# Reshaping a helical minibinder against glycine cleavage system H protein

Target, a bacterial glycine cleavage system H protein: MSDKKINYASDRKYAESHEWVKMEGDLAVIGISDYAQDQLGDVVFVELPAVGTTIEAGKAFGVVESVKAASDVFAPISGKVEAINEKLTTAPETVNKDSLGEGWFIKVRPSNSAEMNKLLDAATYQKKIEAGEIH

Starting design, a 71-residue minibinder: SPELRRLKAEEEDIIRRRADHFARMQVVIERVPETGSPALAALYARMMPENAVMREELRAVQRQIAAAEAQ

Predicted complex (target, then binder):
Amino acid sequence: MSDKKINYASDRKYAESHEWVKMEGDLAVIGISDYAQDQLGDVVFVELPAVGTTIEAGKAFGVVESVKAASDVFAPISGKVEAINEKLTTAPETVNKDSLGEGWFIKVRPSNSAEMNKLLDAATYQKKIEAGEIH
Amino acid sequence: SPELRRLKAEEEDIIRRRADHFARMQVVIERVPETGSPALAALYARMMPENAVMREELRAVQRQIAAAEAQ
Repeated sequence: MSDKKINYASDRKYAESHEWVKMEGDLAVIGISDYAQDQLGDVVFVELPAVGTTIEAGKAFGVVESVKAASDVFAPISGKVEAINEKLTTAPETVNKDSLGEGWFIKVRPSNSAEMNKLLDAATYQKKIEAGEIH
Repeated sequence: SPELRRLKAEEEDIIRRRADHFARMQVVIERVPETGSPALAALYARMMPENAVMREELRAVQRQIAAAEAQ
């Protein structure tokens, strides 16, 4: 069994589908968890929406791909995409190296602030993974 | 089971083709800024639709493998 230590950063919220949301000013920064990147293996491609796209909580906004798996990335909150991480076009492995930092996906202006309250804190997210309640 | 072995061999072939495809895309995209070549940018753009095609091939065989393993 792998001994890799997963980082469950406590400064953000998590969806059960493994996306994280961290508020930076008025914008919500979104990426995938350290657990999710570990499960995927080596990321070779990331498909992100265009700036200006409206995303809806619970609907897919992108795709993260390794050679052996492709995972839809679901919006944890609703809003308008204000920025995308262009580095991931040429260096998709950044997701593996720093999924919680430099490997961010999009920045969104939220349209429904109450949606943050439905997300999991790090401790709850970690417990669900360790208990096998989510994969 | 012969069916499961066939499906896993098909999956391995799809994975190899995806690996080759993404490796070629990476070579192209790394050269676009360096050269400023409209031809390389156009080539990269033409390679993009194949991502979705290969992704669906992979997902389809993986669904079949999952169904076969549940038998």

The site lay mostly on the target's strands, where nonpolar Val44, Phe45, Val63, Ala69 and Ala70 sat among acidic Glu47, Glu65 and Asp72. It also took in the target's Val67–Lys68 loop and its helical Thr89, Thr90 and Pro92. The binder faced this surface with two helices.

All structures and effects on binding described here were computed, and none was measured in an experiment. A script chose the substitutions, making each variant from the best design so far, the incumbent.

## The acidic strands and the neighbouring loop

The first variant was R18Y/F22Y/R55H. On binder helix 1, Arg18 had formed a salt bridge with target Glu65 and hydrogen bonds to the backbone of target Ser66 and Val67, while Phe22 lay against target Val44, Phe45 and Glu65. On helix 2, Arg55 had paired with target Glu47 and Glu65 and rested on target Val63 and Ala70.

The result was a large predicted loss, and the binder could not be placed reliably. Removing two positive charges from an acidic surface was a plausible cause, since tyrosine is neutral and histidine is shorter than arginine and mostly uncharged.

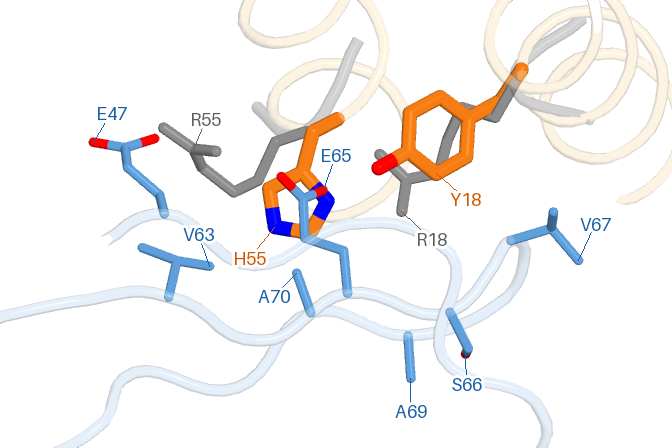
R55H and R18Y are laid onto the earlier pose, with old side chains gray, new ones orange, and target residues including Glu47, Glu65 and Val67 blue. Dashes in these pictures mark polar contacts in a single prediction; a bond that most other predictions lack is treated as absent in the text.

I15F changed a helix 1 isoleucine that had leaned on target Val67 and Lys68. It brought a predicted gain and became the incumbent. Phe15 touched the same two residues, although binder Leu58 lost its contact with target Lys68. The broader ring may have covered the valine and the lysine's hydrocarbon stem more fully.

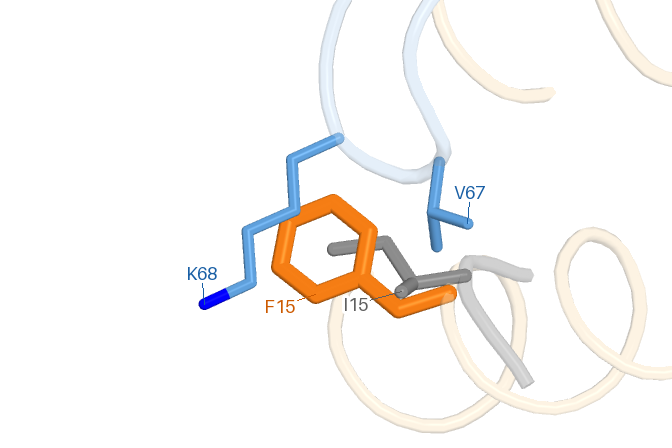
I15F is shown beside target Val67 and Lys68.

Next came F22M/Q26D/R55Y. Binder Phe22 had covered target Val44 and Phe45, Gln26 had hydrogen-bonded to the backbone of target Thr90, and Arg55 had bridged target Glu47 and Glu65. A large predicted loss followed, with no trustworthy pose to inspect. Tyrosine cannot replace a salt bridge, and aspartate adds negative charge while lacking glutamine's donor group, so poorer polar complementarity was a reasonable guess.

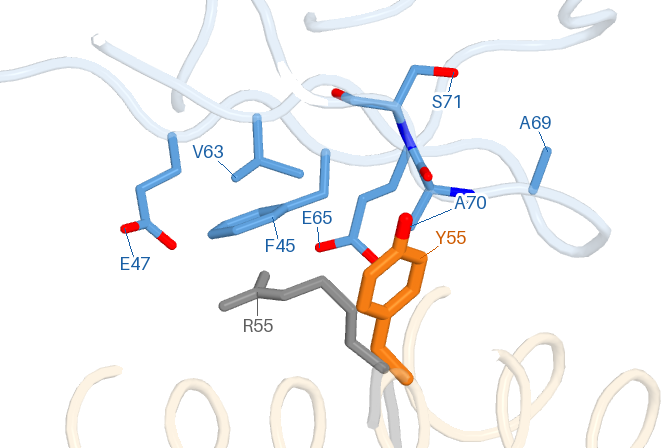
R55Y is superimposed on the earlier pose near target Glu47, Val63, Glu65 and Ala70.

F22T/R55L/R59W replaced the same Phe22 and Arg55, along with binder Arg59, which had paired with target Asp72 and bonded to the backbone of target Ala70. The predicted loss was again large. No dependable binding arrangement emerged, perhaps because nonpolar side chains left the target's carboxylates without partners. However, every change to Arg55 had come with a change to Phe22, so their contributions could not be separated.

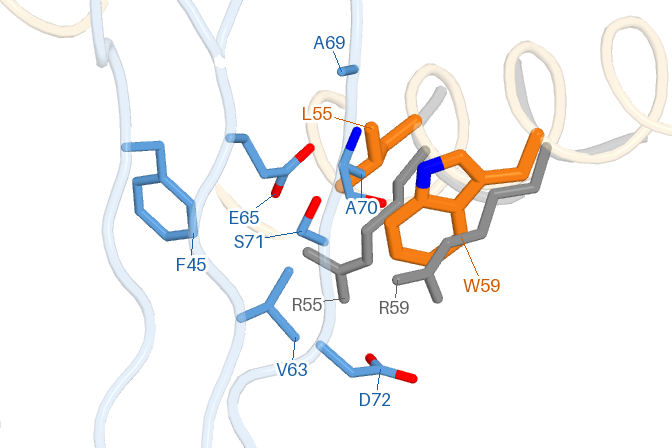
R55L and R59W are overlaid on the earlier pose, facing target Val63, Glu65, Ala70 and Asp72.

## The threonine patch, target Phe45 and the periphery

R46Q altered a helix 2 arginine that had no lasting contact with the target. Predicted binding was essentially unchanged, and the incumbent stayed. Gln46 found no partner either, suggesting that an arginine's value depended on where it sat.

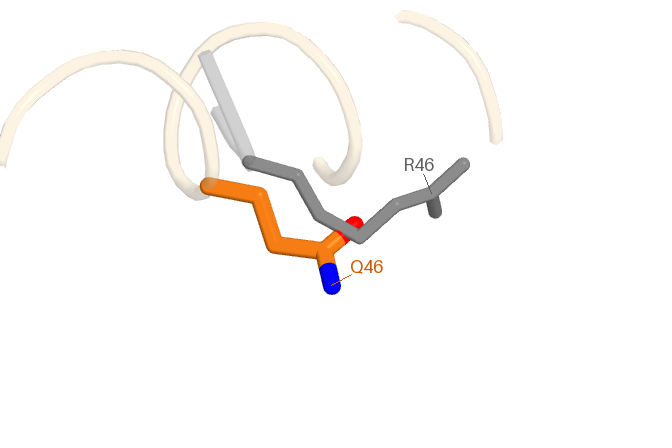
R46Q appears with no target residue close enough to draw.

In I29L/Q62D, the binder's Ile29 had touched target Thr90, and its Gln62 had hydrogen-bonded to the backbone of target Lys68. The pair produced a predicted loss. Leu29 reached both target Thr89 and Thr90, but Asp62 made no stable contact, and binder Met25 came away from target Phe45. The missing hydrogen bond was a likely contributor, though neither substitution was tested alone.

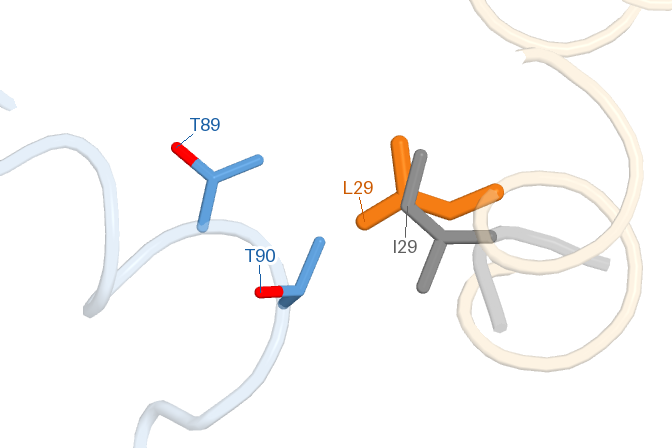
I29L is shown against target Thr89 and Thr90.

P33V/M48K replaced a helix 1 proline with no regular target contact and a helix 2 methionine that had rested on target Phe45. This variant gave a predicted gain, and both substitutions were carried forward. Val33 only grazed target Thr90, Lys48 only brushed target Phe45, and binder Met25 lost contact with that ring. These contacts did not explain the gain. Removing a proline may have eased the local helix geometry, but that possibility was not isolated.

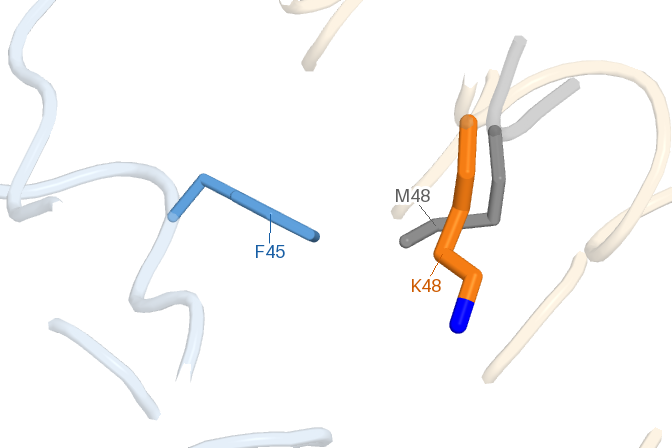
M48K is shown next to target Phe45.

E34A removed a helix 1 carboxylate that had not engaged the target. It made no appreciable difference to the prediction and was not kept. Ala34 also stayed out of the interface, which probably explained the indifference.

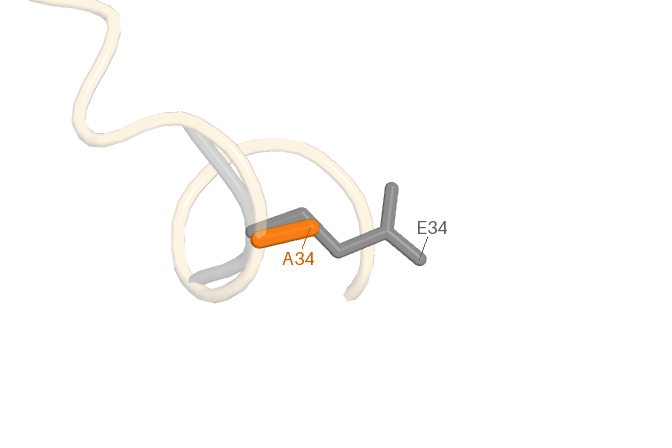
E34A is drawn without target residues, as none lies close enough.

R16E reversed the charge at another helix 1 position with no steady target partner. The prediction stayed about level, leaving the incumbent in place. Glu16 likewise made no lasting contact, so even an added negative charge seemed tolerable away from the site.

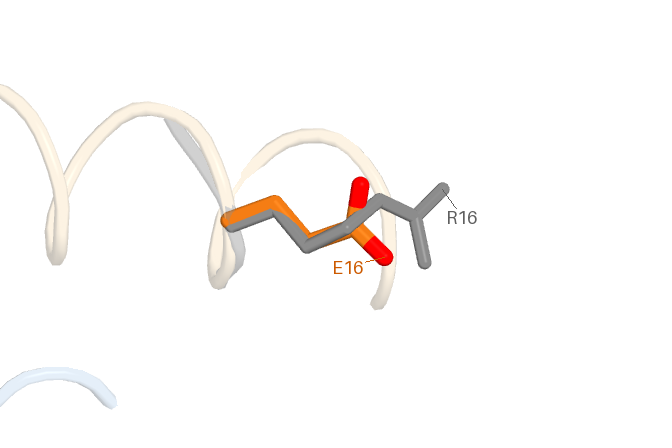
R16E is shown with no target residue within drawing range.

## Along the loop and its backbone

L58V shortened a helix 2 leucine that had sat against target Ala69. A predicted loss resulted. Val58 made only glancing contacts with target Val67 and Lys68. Valine probably lacked the reach to cover so small a target side chain, and its branching near the backbone also suits helices less well.

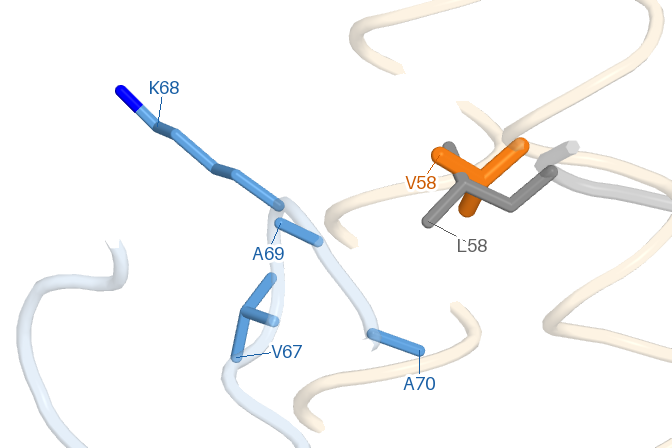
L58V is shown by target Val67, Lys68, Ala69 and Ala70.

R18K/Q26L/Q62Y changed three binder residues that had bonded to the target's backbone: Arg18 at target Ser66 and Val67, Gln26 at target Thr90, and Gln62 at target Lys68. Arg18 had also paired with target Glu65. Together the substitutions caused a large predicted loss.

Lys18 kept the salt bridge, but all those backbone bonds disappeared. Leu26 skimmed target Thr89 and Pro92, and Tyr62 had no steady partner. Binder Ala19, Leu58 and Arg59 also lost their respective contacts with target Val67, Ala69 and Asp72. The hydrogen bonds may have held both helices in register, a job for which arginine's several donor groups are better suited than lysine's single amine.

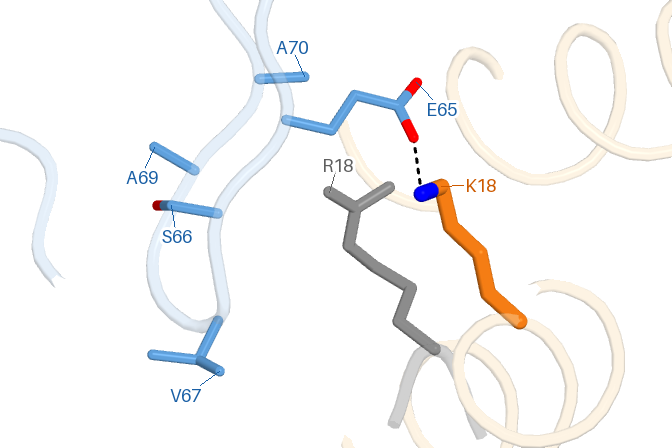
R18K is shown near target Glu65, Ser66 and Val67.

## The rim around target Thr90

E34A/S37D combined the earlier alanine substitution with a change in the binder's connecting loop, where Ser37, like Glu34, had made no sustained target contact. Neither a gain nor a loss was predicted, and the pair was dropped. Both new residues remained unengaged, presumably too peripheral to matter.

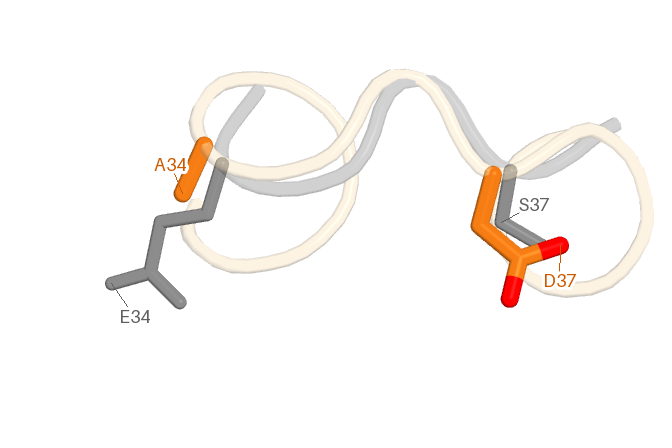
E34A and S37D appear with no target residue near enough to include.

R16E/E30H/M54L altered two positions on helix 1 and one on helix 2, none of which had consistently touched the target. The combination delivered a predicted gain and became the incumbent.

His30 now lay against target Thr90, while Glu16 and Leu54 remained without steady partners. Binder Phe22 added a contact with target Val67, and Met25 returned to target Phe45. Gln26 moved its backbone hydrogen bond from target Thr90 to Thr89, and Arg59 lost its bond to target Ala70. Since R16E alone had been neutral, the new histidine contact or a small reseating of the binder seemed likelier explanations, although M54L could have contributed.

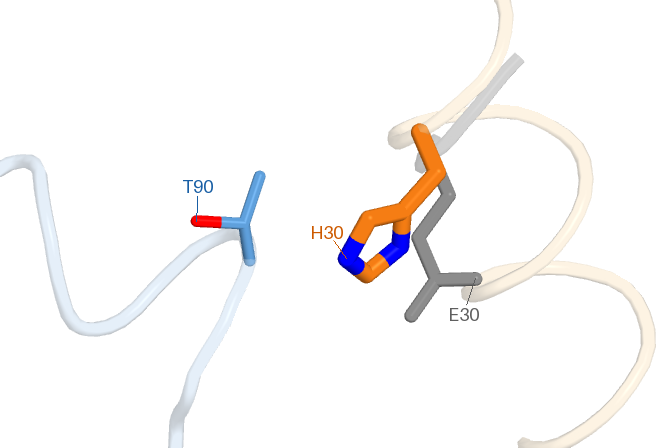
E30H is shown beside target Thr90.

## The nonpolar surface from target Val67 to Phe45

F15K/F22L replaced two binder rings. Phe15 had covered target Val67 and Lys68, and Phe22 had spanned target Val44, Phe45, Glu65 and Val67. The outcome was a predicted loss. Lys15 retained only target Lys68, and Leu22 only target Val44 and Phe45. Binder Arg18 gained a backbone bond to target Ala69, but Ala19 and Leu58 lost their packing. The flat rings apparently covered this surface better than their replacements did.

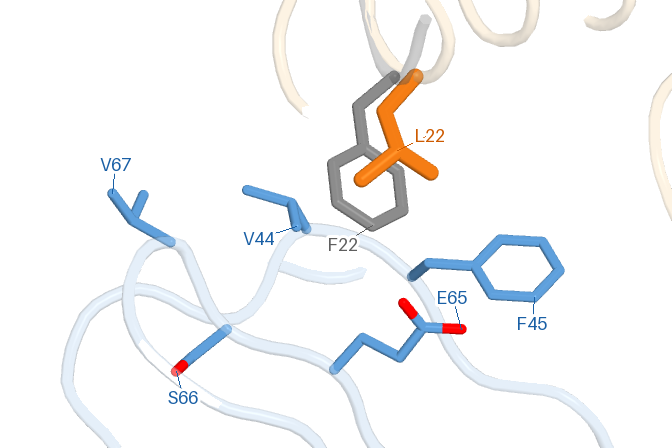
F22L is shown among target Val44, Phe45, Glu65 and Val67.

In A19M/N51L, binder Ala19 had touched target Val67, while Asn51 on helix 2 had hydrogen-bonded to target Glu65. This variant also registered a predicted loss. Met19 still contacted only target Val67, and Leu51 settled against target Phe45 without the hydrogen bond. The added nonpolar contact may not have repaid taking a partner from the glutamate, or methionine may have been too bulky for its place.

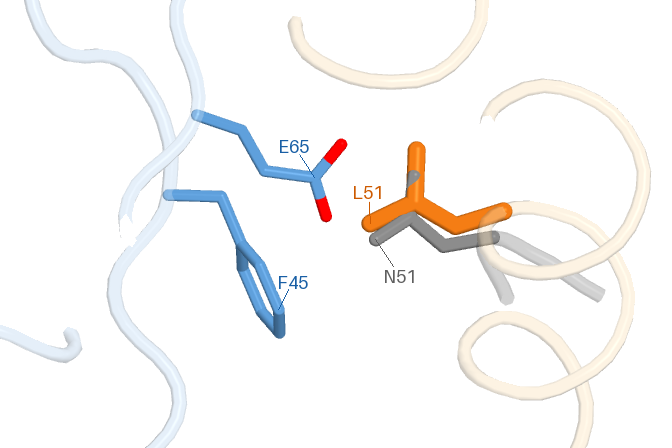
N51L is shown with target Phe45 and Glu65.

F22I/Q26K/I29L ran along one face of helix 1. Phe22 had held its broad patch around target Phe45, Gln26 had bonded to the backbone of target Thr89, and Ile29 had touched target Thr89 and Thr90. The variant suffered a large predicted loss.

Ile22 kept only target Val44, and Lys26 scarcely reached that same residue, whereas Leu29 preserved both threonine contacts. Binder His30, Tyr44 and Lys48 parted from target Thr90, Thr89 and Phe45, respectively. Losing the ring and the backbone bond together probably loosened this end of the interface.

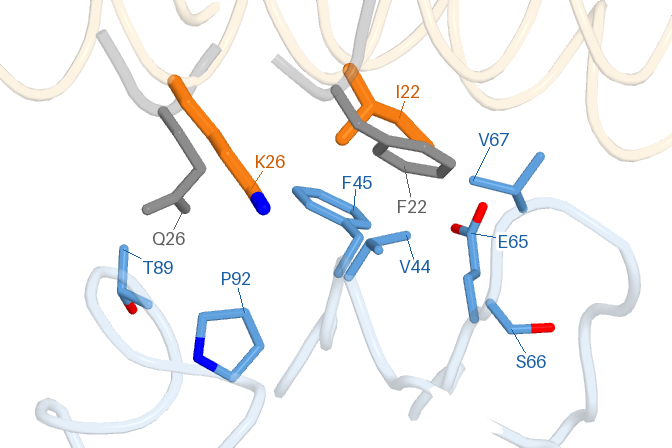
F22I and Q26K are shown near target Val44, Phe45, Glu65, Thr89 and Pro92.

## The interface as a whole

The best design carried I15F/R16E/E30H/P33V/M48K/M54L: SPELRRLKAEEEDIFERRADHFARMQVVIHRVVETGSPALAALYARMKPENAVLREELRAVQRQIAAAEAQ

It showed a large predicted gain over the start, and its interface was modelled with confidence.

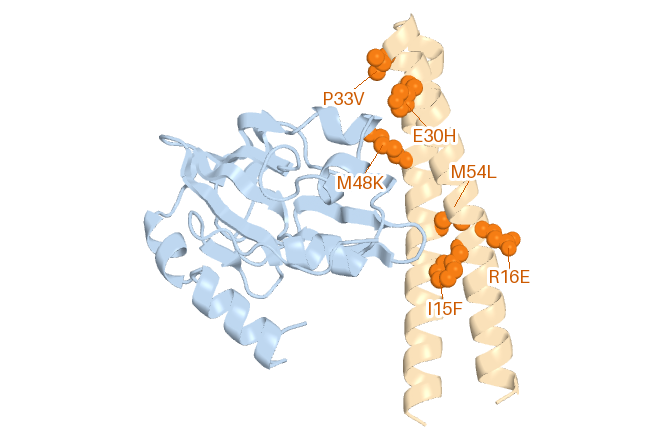
The whole final complex is shown with the target pale blue, the binder pale orange, and side chains that differ from the start as orange spheres.

The predictions favored arginines facing the target's acids: binder Arg18 at target Glu65, Arg55 at target Glu47 and Glu65, and Arg59 at target Asp72. They also favored hydrogen bonds from binder Arg18, Gln26 and Gln62 to the target's backbone, and from Asn51 to target Glu65. These positions were only changed in combinations, so the evidence supported the network more firmly than any one member.

For packing, the predictions favored phenylalanine at binder position 15 over the target's loop and leucine at 58 against target Ala69, both supported by single substitutions. Every variant that replaced binder Phe22 lost ground, though always alongside other changes. The preferred design also kept a small Ala19 by target Val67 and placed Ile29 and His30 on the threonine patch.

The changes to avoid, by these predictions, were trading the polar anchors for nonpolar or acidic side chains, removing the two rings, and shortening Leu58. Charge changes at binder positions 16, 34, 37 and 46, outside the contact surface, mattered little.